Interviewer: What surface does the binder cover?

Designer: A face of the small ribosomal subunit protein bS6, from an unclassified member of candidate division Zixibacteria. It combines beta strands with an adjoining loop, and our minibinder meets it mainly through its second and third helices. All structures and binding verdicts here are computed, with no experiment behind them.

Interviewer: The target sequence is: MRTYELTFILNPNLDEETVSAEIKKIEDQIKSLNGKVLEIQPLGLRSLTYEIKKHRQGNYITIYYEAEPGVSTQIENTMKLNESILRFLTIVLRPSEYTRKEKEEKETPQPESSE

The starting binder is: MDIEEIIEEFIEKFVKKYGVDPPFVRIQLLDLLDPKLEGSSTEEREKKIREVIEQFEEPFKEVMEEEKKEEREE

The predicted pose of the binder on its target:
């Protein structure tokens, strides 16, 4: 089992339903290959430092998952055929690189003075 | 010196300096690097990485400044 960081950039013109469907496809494929999705971070629509396929913006999503070696190659091969994906990058994370669990409920903003 | 360590050091600096998410920087930087590293010796690859990073920072800074302007107007 290795931990992977998969980042991909979607066509900025996709609507919310299509974006969700693209993310779901990747999530399902990871699970079908006996991987475990740890976290999905929609990083948002961002300006690109340089144009990709004539787009100056892209919708960034990062998925952290655990899987056996070789699963990432299969995921990437599927993504290469996907016209909605402008770019993708998978890296293998060291255990220390993903131990950030700051998404826990450690910070519940109290409504201190609601009226 | 490990090439991955060099790249990750610069990514950390960009994250701290510009307040961006690491994957956002990494994907743009590494996509730019891949074609430039072909057929290079280890020493030549390190030099190319440093040059690419230097050339990447100025356009990156300009984009970040433009995004800040748009956020202020919104």
């Amino acid at each position: 089992m290795r931990t992977y960081e998969l980042t991909f950039i979607l066509n900025p013109n996709l609507d919310e339903e299509t974006v969700s469907a693209e993310i779901k496809k990747i999530e399902d494929q990871i699970k079908s290959l006996n991987g475990k999705v740890l976290e999905i971070q929609p990083l948002g629509l961002r300006s690109l430092t340089y144009e990709i396929k004539k787009h100056r913006q892209g919708n960034y999503i990062t998925i952290y998952y655990e899987a056996e070696p070789g699963v990432s190659t299969q995921i990437e091969n599927t993504m290469k055929l996907n016209e909605s994906i402008l770019r993708f990058l998978t890296i293998v994370l060291r255990p220390s690189e993903y131990t950030r669990k700051e998404k826990e409920e450690k910070e519940t903003p109290q409504p201190e003075s609601s009226e | 010196m490990d090439i991955e360590e060099i790249i990750e050091e610069f990514i950390e600096k960009f994250v701290k300096k510009y307040g961006v998410d690491p994957p956002f920087v990494r994907i743009q930087l590494l996509d730019l690097l891949d074609p430039k590293l072909e057929g290079s010796s280890t020493e030549e690859r390190e030099k190319k990485i440093r040059e690419v990073i230097e050339q990447f920072e100025e356009p990156f800074k300009e984009v970040m400044e433009e995004e800040k302007k748009e956020e202020r107007e919104e």

Replaced residues are always the binder's. What about aspartate in place of Gln28, on the second helix?

Designer: Gln28 hydrogen-bonds to the target's Thr49, Tyr50 and Tyr60. Predicted binding is about the same, so the starting design remains the current lead. Aspartate still bonds to the side chains of Thr49 and Tyr60, which may explain why a shorter polar residue is tolerated.

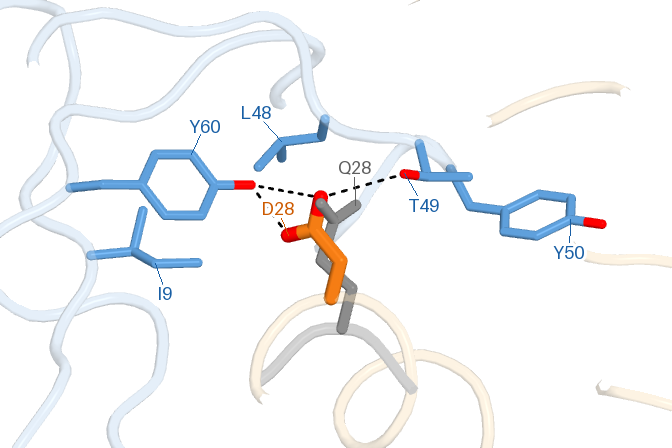
Aspartate in place of Gln28 near the target's Thr49, Tyr50 and Tyr60, with the old side chain gray, the new one orange and the target blue. In every panel, a dashed line is a polar contact in that particular model; a bond that most other predictions lack is treated as absent in the text.

Interviewer: And tyrosine in place of Phe24, with lysine in place of Pro35?

Designer: Both are on the second helix. Phe24 rests against the target's Arg46 and Tyr60, while Pro35 has no lasting contact. The pair is predicted to improve binding and becomes the current lead. Tyrosine keeps the ring's packing and adds a hydrogen bond to the target's Ser47 backbone. Lys35 makes no steady contact, so that bond is the likelier cause, though neither replacement is tested alone.

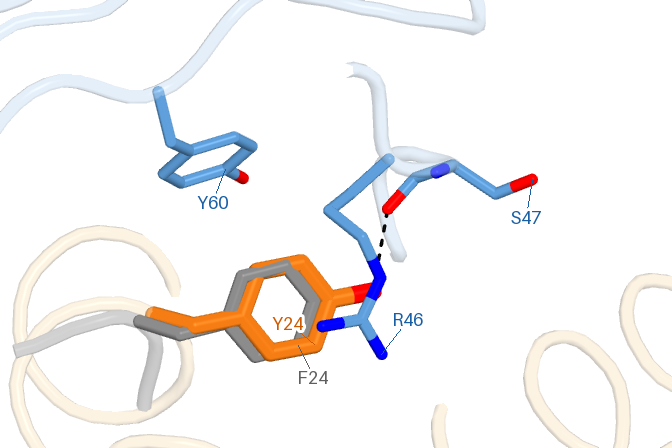
Tyrosine in place of Phe24, with the target's Arg46, Ser47 and Tyr60.

Interviewer: Take tyrosine in place of Asp21, and leucine in place of each of Arg26, Phe56 and Phe60.

Designer: Asp21, in a loop, touches the target's Leu43. Arg26, on the second helix, forms a salt bridge with Glu5 and lies against Leu89 and Ile91. On the third helix, Phe56 meets the target's Thr49 and Tyr50, and Phe60 grazes Thr49. This variant is expected to hurt badly and is dropped. No reliable binding position emerges. Losing the salt bridge could matter, as could shrinking aromatic residues that may support the fold.

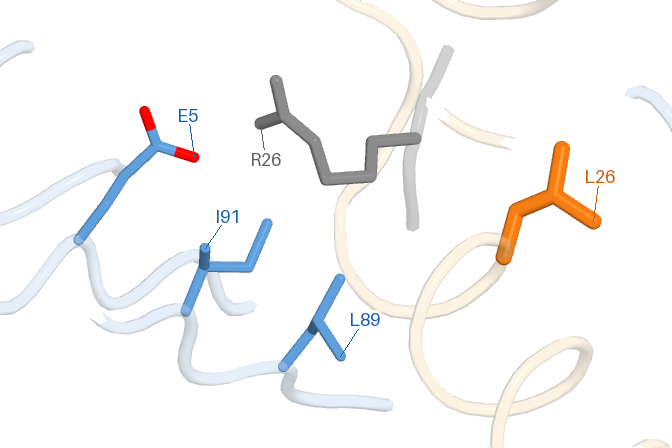
Leucine in place of Arg26, overlaid on the earlier pose, with the target's Glu5, Leu89 and Ile91.

Interviewer: What about asparagine in place of Gly19, proline in place of Asp21 and phenylalanine in place of Leu32?

Designer: Gly19, in the loop, has no steady partner. Asp21 touches the target's Leu43, and Leu32, on the second helix, touches Tyr50. The predictions show improved binding, making this the current lead. Pro21 reaches both Leu43 and Arg46, Phe32 stays on Tyr50, and Asn19 remains free, although the binder's Glu67 loses its salt bridge to Arg46. Proline may stiffen the loop and suit greasy Leu43 better than a charge does, but the credit belongs to the group.

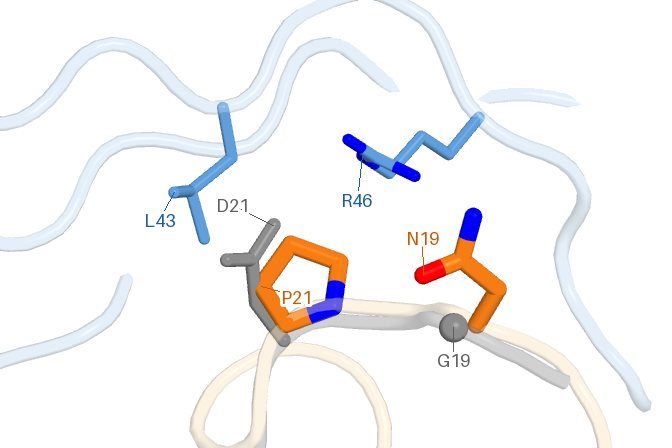
Proline in place of Asp21 and asparagine in place of Gly19, with the target's Leu43 and Arg46.

Interviewer: Arginine in place of Pro59?

Designer: Pro59, on the third helix, now sits against the target's Thr49 and Tyr50. This replacement is expected to help, and it joins the current lead. Arginine keeps that packing and hydrogen-bonds to the Thr49 backbone, which proline cannot do. Removing a proline may also steady the helix.

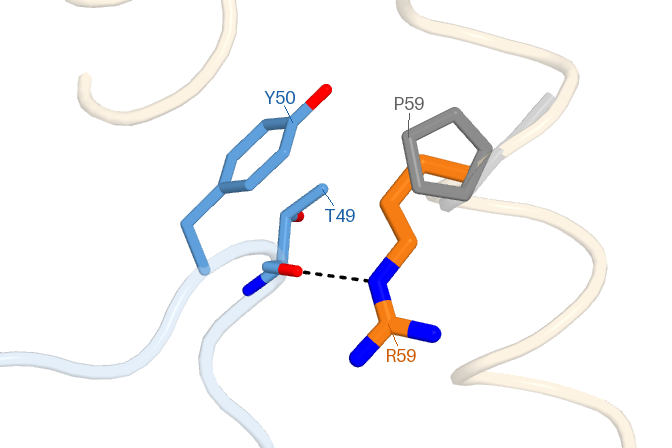
Arginine in place of Pro59, beside the target's Thr49 and Tyr50.

Interviewer: Consider asparagine in place of Gln28, serine in place of Leu30, methionine in place of Asp31 and glycine in place of Lys61.

Designer: Gln28 bonds to the target's Thr49 and Tyr60, Leu30 leans on Leu89, and Asp31 forms a salt bridge with Arg87. Lys61, on the third helix, has no regular partner. Together they are predicted to improve binding, giving a new current lead. Asn28 still bonds to the Thr49 backbone and Tyr60, Ser30 still touches Leu89, and Gly61 stays free. Met31 gives up the salt bridge but lies against both Tyr50 and Arg87, while the binder's Lys35 takes over from Phe32 on Tyr50. Methionine's flexible, nonpolar chain may suit that spot, though its contribution isn't isolated.

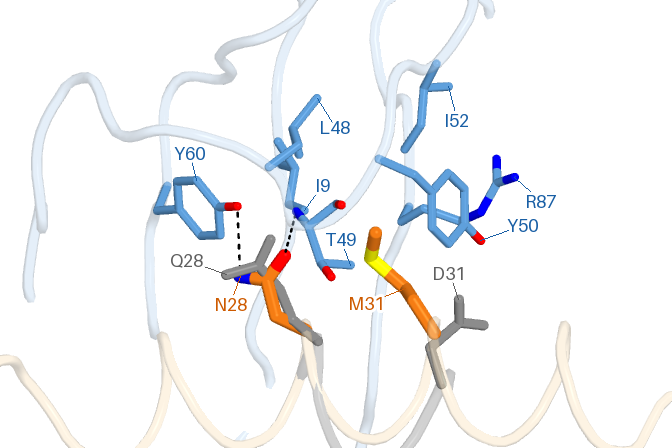
Asparagine in place of Gln28 and methionine in place of Asp31, with the target's Thr49, Tyr50, Tyr60 and Arg87.

Interviewer: How about histidine in place of Ile27, valine in place of Asn28 and lysine in place of Arg59?

Designer: Ile27 nestles among the target's Thr7, Ile9, Tyr60, Arg87, Phe88 and Leu89. Asn28 and Arg59 both bond to the Thr49 backbone. Predicted binding is severely impaired, so the current lead stays. The variant has no trustworthy pose. Plausibly, polar histidine fits the largely hydrophobic patch poorly, and valine's side chain cannot supply asparagine's hydrogen bonds.

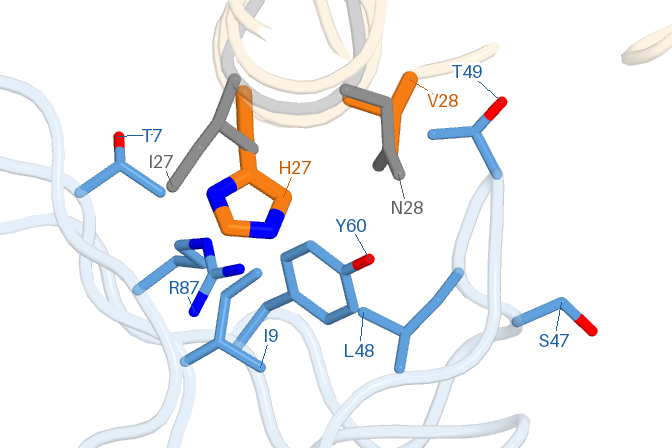
Histidine in place of Ile27 and valine in place of Asn28, overlaid on the earlier pose, with the target's Thr7, Ile9, Thr49 and Tyr60.

Interviewer: And glutamate in place of Met31, leucine in place of Asp34, phenylalanine in place of Ser40 and lysine in place of Arg59?

Designer: Met31 touches the target's Tyr50 and Arg87, and Arg59 bonds to Thr49. Asp34, on the second helix, and Ser40, in a loop, have no steady contacts. The set is expected to hurt and isn't kept. Glu31 restores a salt bridge with Arg87 but leaves Tyr50, and Lys59 touches Thr49 and Tyr50 without the backbone bond. Either loss may matter, as may the new greasy side chains, which find no target partner.

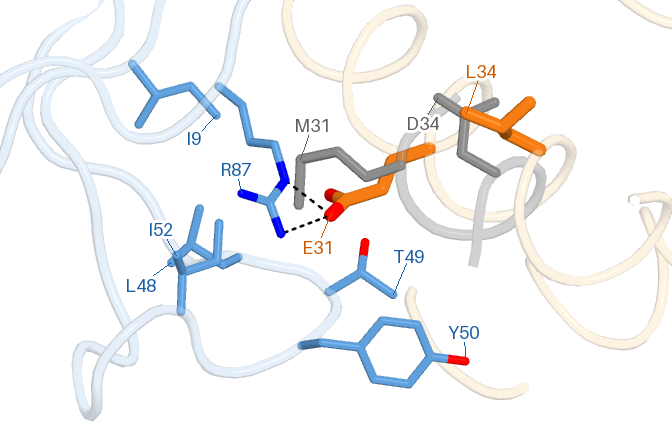
Glutamate in place of Met31 and leucine in place of Asp34, with the target's Tyr50 and Arg87.

Interviewer: Lysine in place of Arg45?

Designer: The binder's Arg45, on the third helix, has no steady hold on the target. Predicted binding is essentially unchanged, and so is the current lead. Lysine keeps the charge and likewise stays off the interface, which probably explains it.

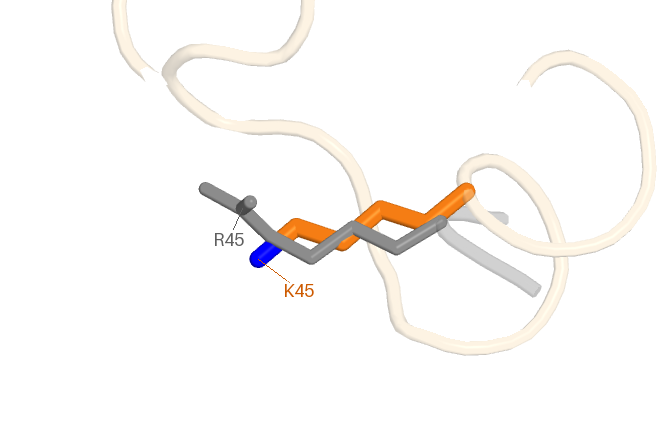
Lysine in place of Arg45, with no target residue close enough to draw.

Interviewer: What of leucine in place of both Lys35 and Arg59, with methionine in place of Glu67?

Designer: Lys35 touches the target's Tyr50, and Arg59 bonds to Thr49. Glu67, on the third helix, hydrogen-bonds to Ser47's side chain and backbone. This is predicted to impair binding sharply, and is discarded. Leu35 loses contact, Leu59 only brushes Thr49, and Met67 skims Arg46 and Ser47. The combined losses along this edge may be responsible.

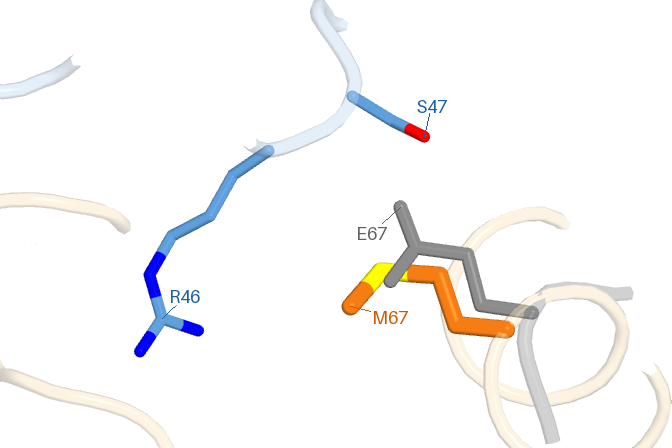
Methionine in place of Glu67, near the target's Arg46 and Ser47.

Interviewer: Proline in place of Ile3, and arginine in place of Glu71?

Designer: They lie near opposite ends of the binder, and neither has a steady target contact. The pair is expected to make little difference, so the current lead stands. Pro3 stays clear. Arg71 comes near the target's similarly charged Arg46, apparently at little cost.

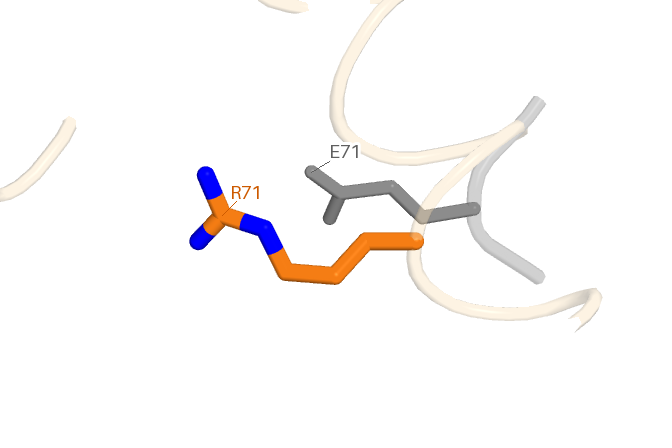
Arginine in place of Glu71, with no target residue near enough to be shown.

Interviewer: Now threonine in place of both Tyr24 and Asn28, with tryptophan in place of Arg26?

Designer: Tyr24 covers the target's Arg46, Ser47 and Tyr60, Asn28 bonds to Thr49 and Tyr60, and Arg26 pairs with Glu5. A large loss of binding is predicted, and the variant is set aside. The binder adopts a different pose, with Thr24 on the target's Phe88 and Leu89, Trp26 on Tyr50 and Thr28 on Leu89. The original residues probably help fix the helix's orientation together.

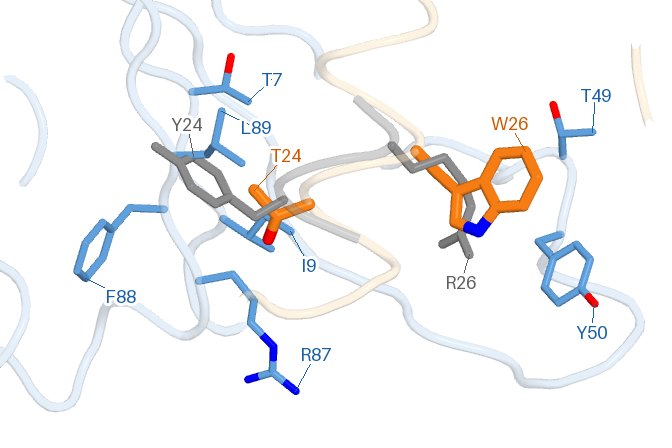
Threonine in place of Tyr24 and tryptophan in place of Arg26, with the old binder overlaid on the new pose near the target's Tyr50, Phe88 and Leu89.

Interviewer: Leucine in place of Phe56, and lysine in place of Glu67?

Designer: Phe56 now only grazes the target's Thr49, and Glu67 bonds to Ser47. The pair is expected to hurt greatly and goes no further. Leu56 rests on Thr49, while Lys67 loses the Ser47 bonds and just brushes the target's Leu45. The binder's Arg26 also slips off Leu89. A positive charge near the target's Arg46 may be unwelcome here, or the smaller leucine may weaken the binder's own packing.

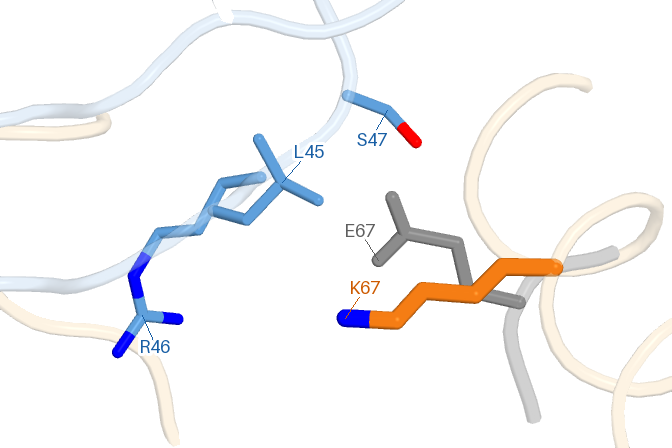
Lysine in place of Glu67, with the target's Leu45, Arg46 and Ser47.

Interviewer: Leucine in place of Ile27?

Designer: Ile27 fills that broad patch on the target's strands. Predicted binding holds about level, and the current lead keeps isoleucine. Leucine retains Thr7, Ile9 and Phe88 but loses Tyr60, Arg87 and Leu89. A hydrophobic side chain of similar size seems sufficient.

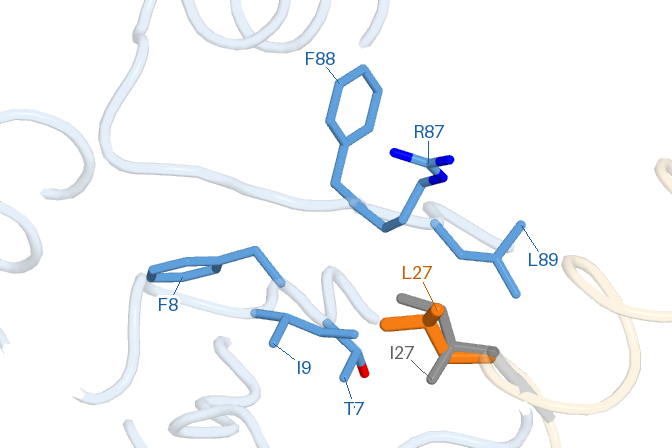
Leucine in place of Ile27, with the old binder overlaid on the new pose near the target's Thr7, Ile9 and Phe88.

Interviewer: Methionine in place of Glu67, with arginine in place of Glu71?

Designer: Glu67 bonds to the target's Ser47, and Glu71 has no steady partner. No real change in binding is predicted, and neither is adopted. Met67 scarcely reaches Ser47, and Arg71 makes no lasting contact. Those hydrogen bonds therefore look dispensable, which shifts suspicion for the earlier Met67 variant toward its leucines at 35 and 59.

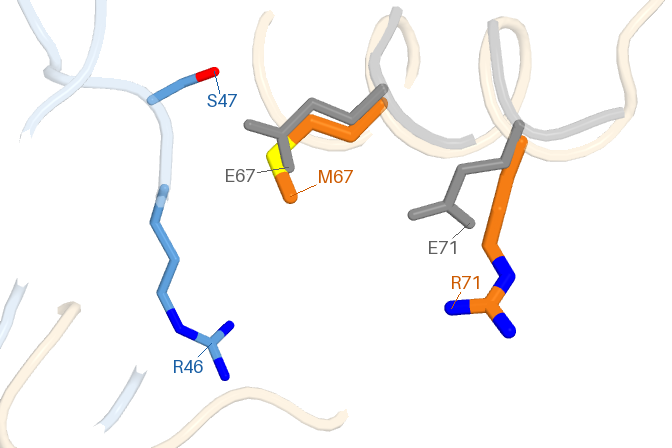
Methionine in place of Glu67 and arginine in place of Glu71, with the target's Arg46 and Ser47.

Interviewer: And methionine in place of both Pro21 and Arg59, with leucine in place of Glu67?

Designer: Pro21 touches the target's Leu43 and Arg46, Arg59 bonds to Thr49, and Glu67 to Ser47. This is predicted to impair binding heavily, so it isn't kept. Met21 retains only Leu43, Met59 touches Thr49 without the hydrogen bond, and Leu67 loses contact. Every variant that removes Arg59 fares worse, though always alongside other replacements.

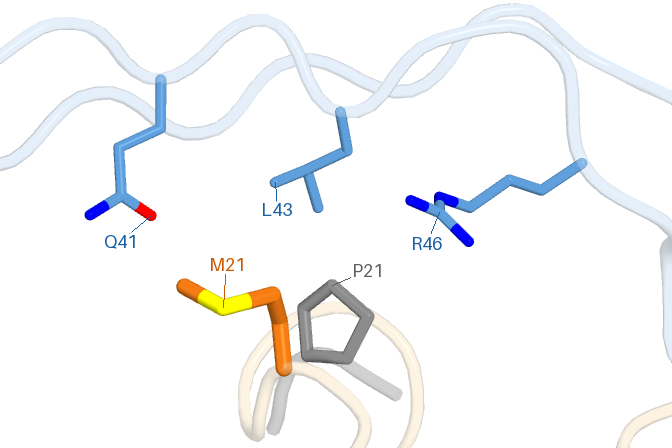
Methionine in place of Pro21, with the target's Leu43 and Arg46.

Interviewer: Which design comes out best overall?

Designer: The current lead, which carries Asn19, Pro21, Tyr24, Asn28, Ser30, Met31, Phe32, Lys35, Arg59 and Gly61. It is predicted to bind far better than the start, with a confidently modelled interface.

Its sequence is: MDIEEIIEEFIEKFVKKYNVPPPYVRINLSMFLDKKLEGSSTEEREKKIREVIEQFEERFGEVMEEEKKEEREE

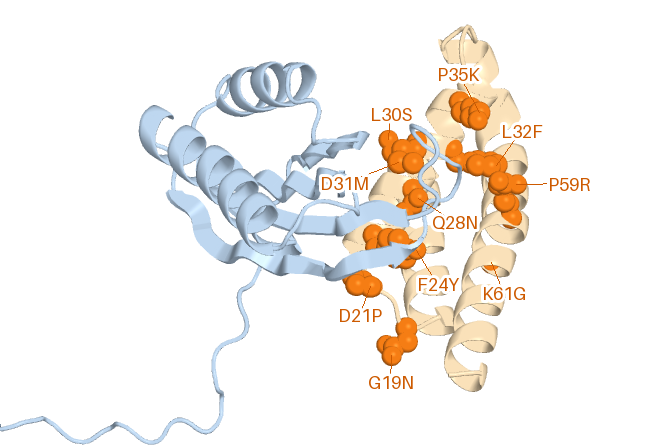
The whole final complex, with the target pale blue, the binder pale orange and side chains that differ from the start as orange spheres.

Interviewer: So what does this target want from a binder?

Designer: The predictions favor isoleucine or leucine at binder position 27, over the target's Thr7, Ile9 and Phe88. Around it, they favor Tyr24 reaching the target's Ser47 backbone, Arg26 pairing with Glu5, and a hydrogen-bonding side chain at 28 for Thr49 and Tyr60. Arg59, bonding to the Thr49 backbone, has the clearest individual support. Pro21 on the target's Leu43 and Met31 between Tyr50 and Arg87 are favored as parts of groups.

The combinations to avoid are those that make binder position 27 polar, put bulky or small nonpolar residues in place of Arg26, remove Arg59, or pair leucine at 56 with lysine at 67. Positions 3, 45 and 71 look tolerant of the replacements tried.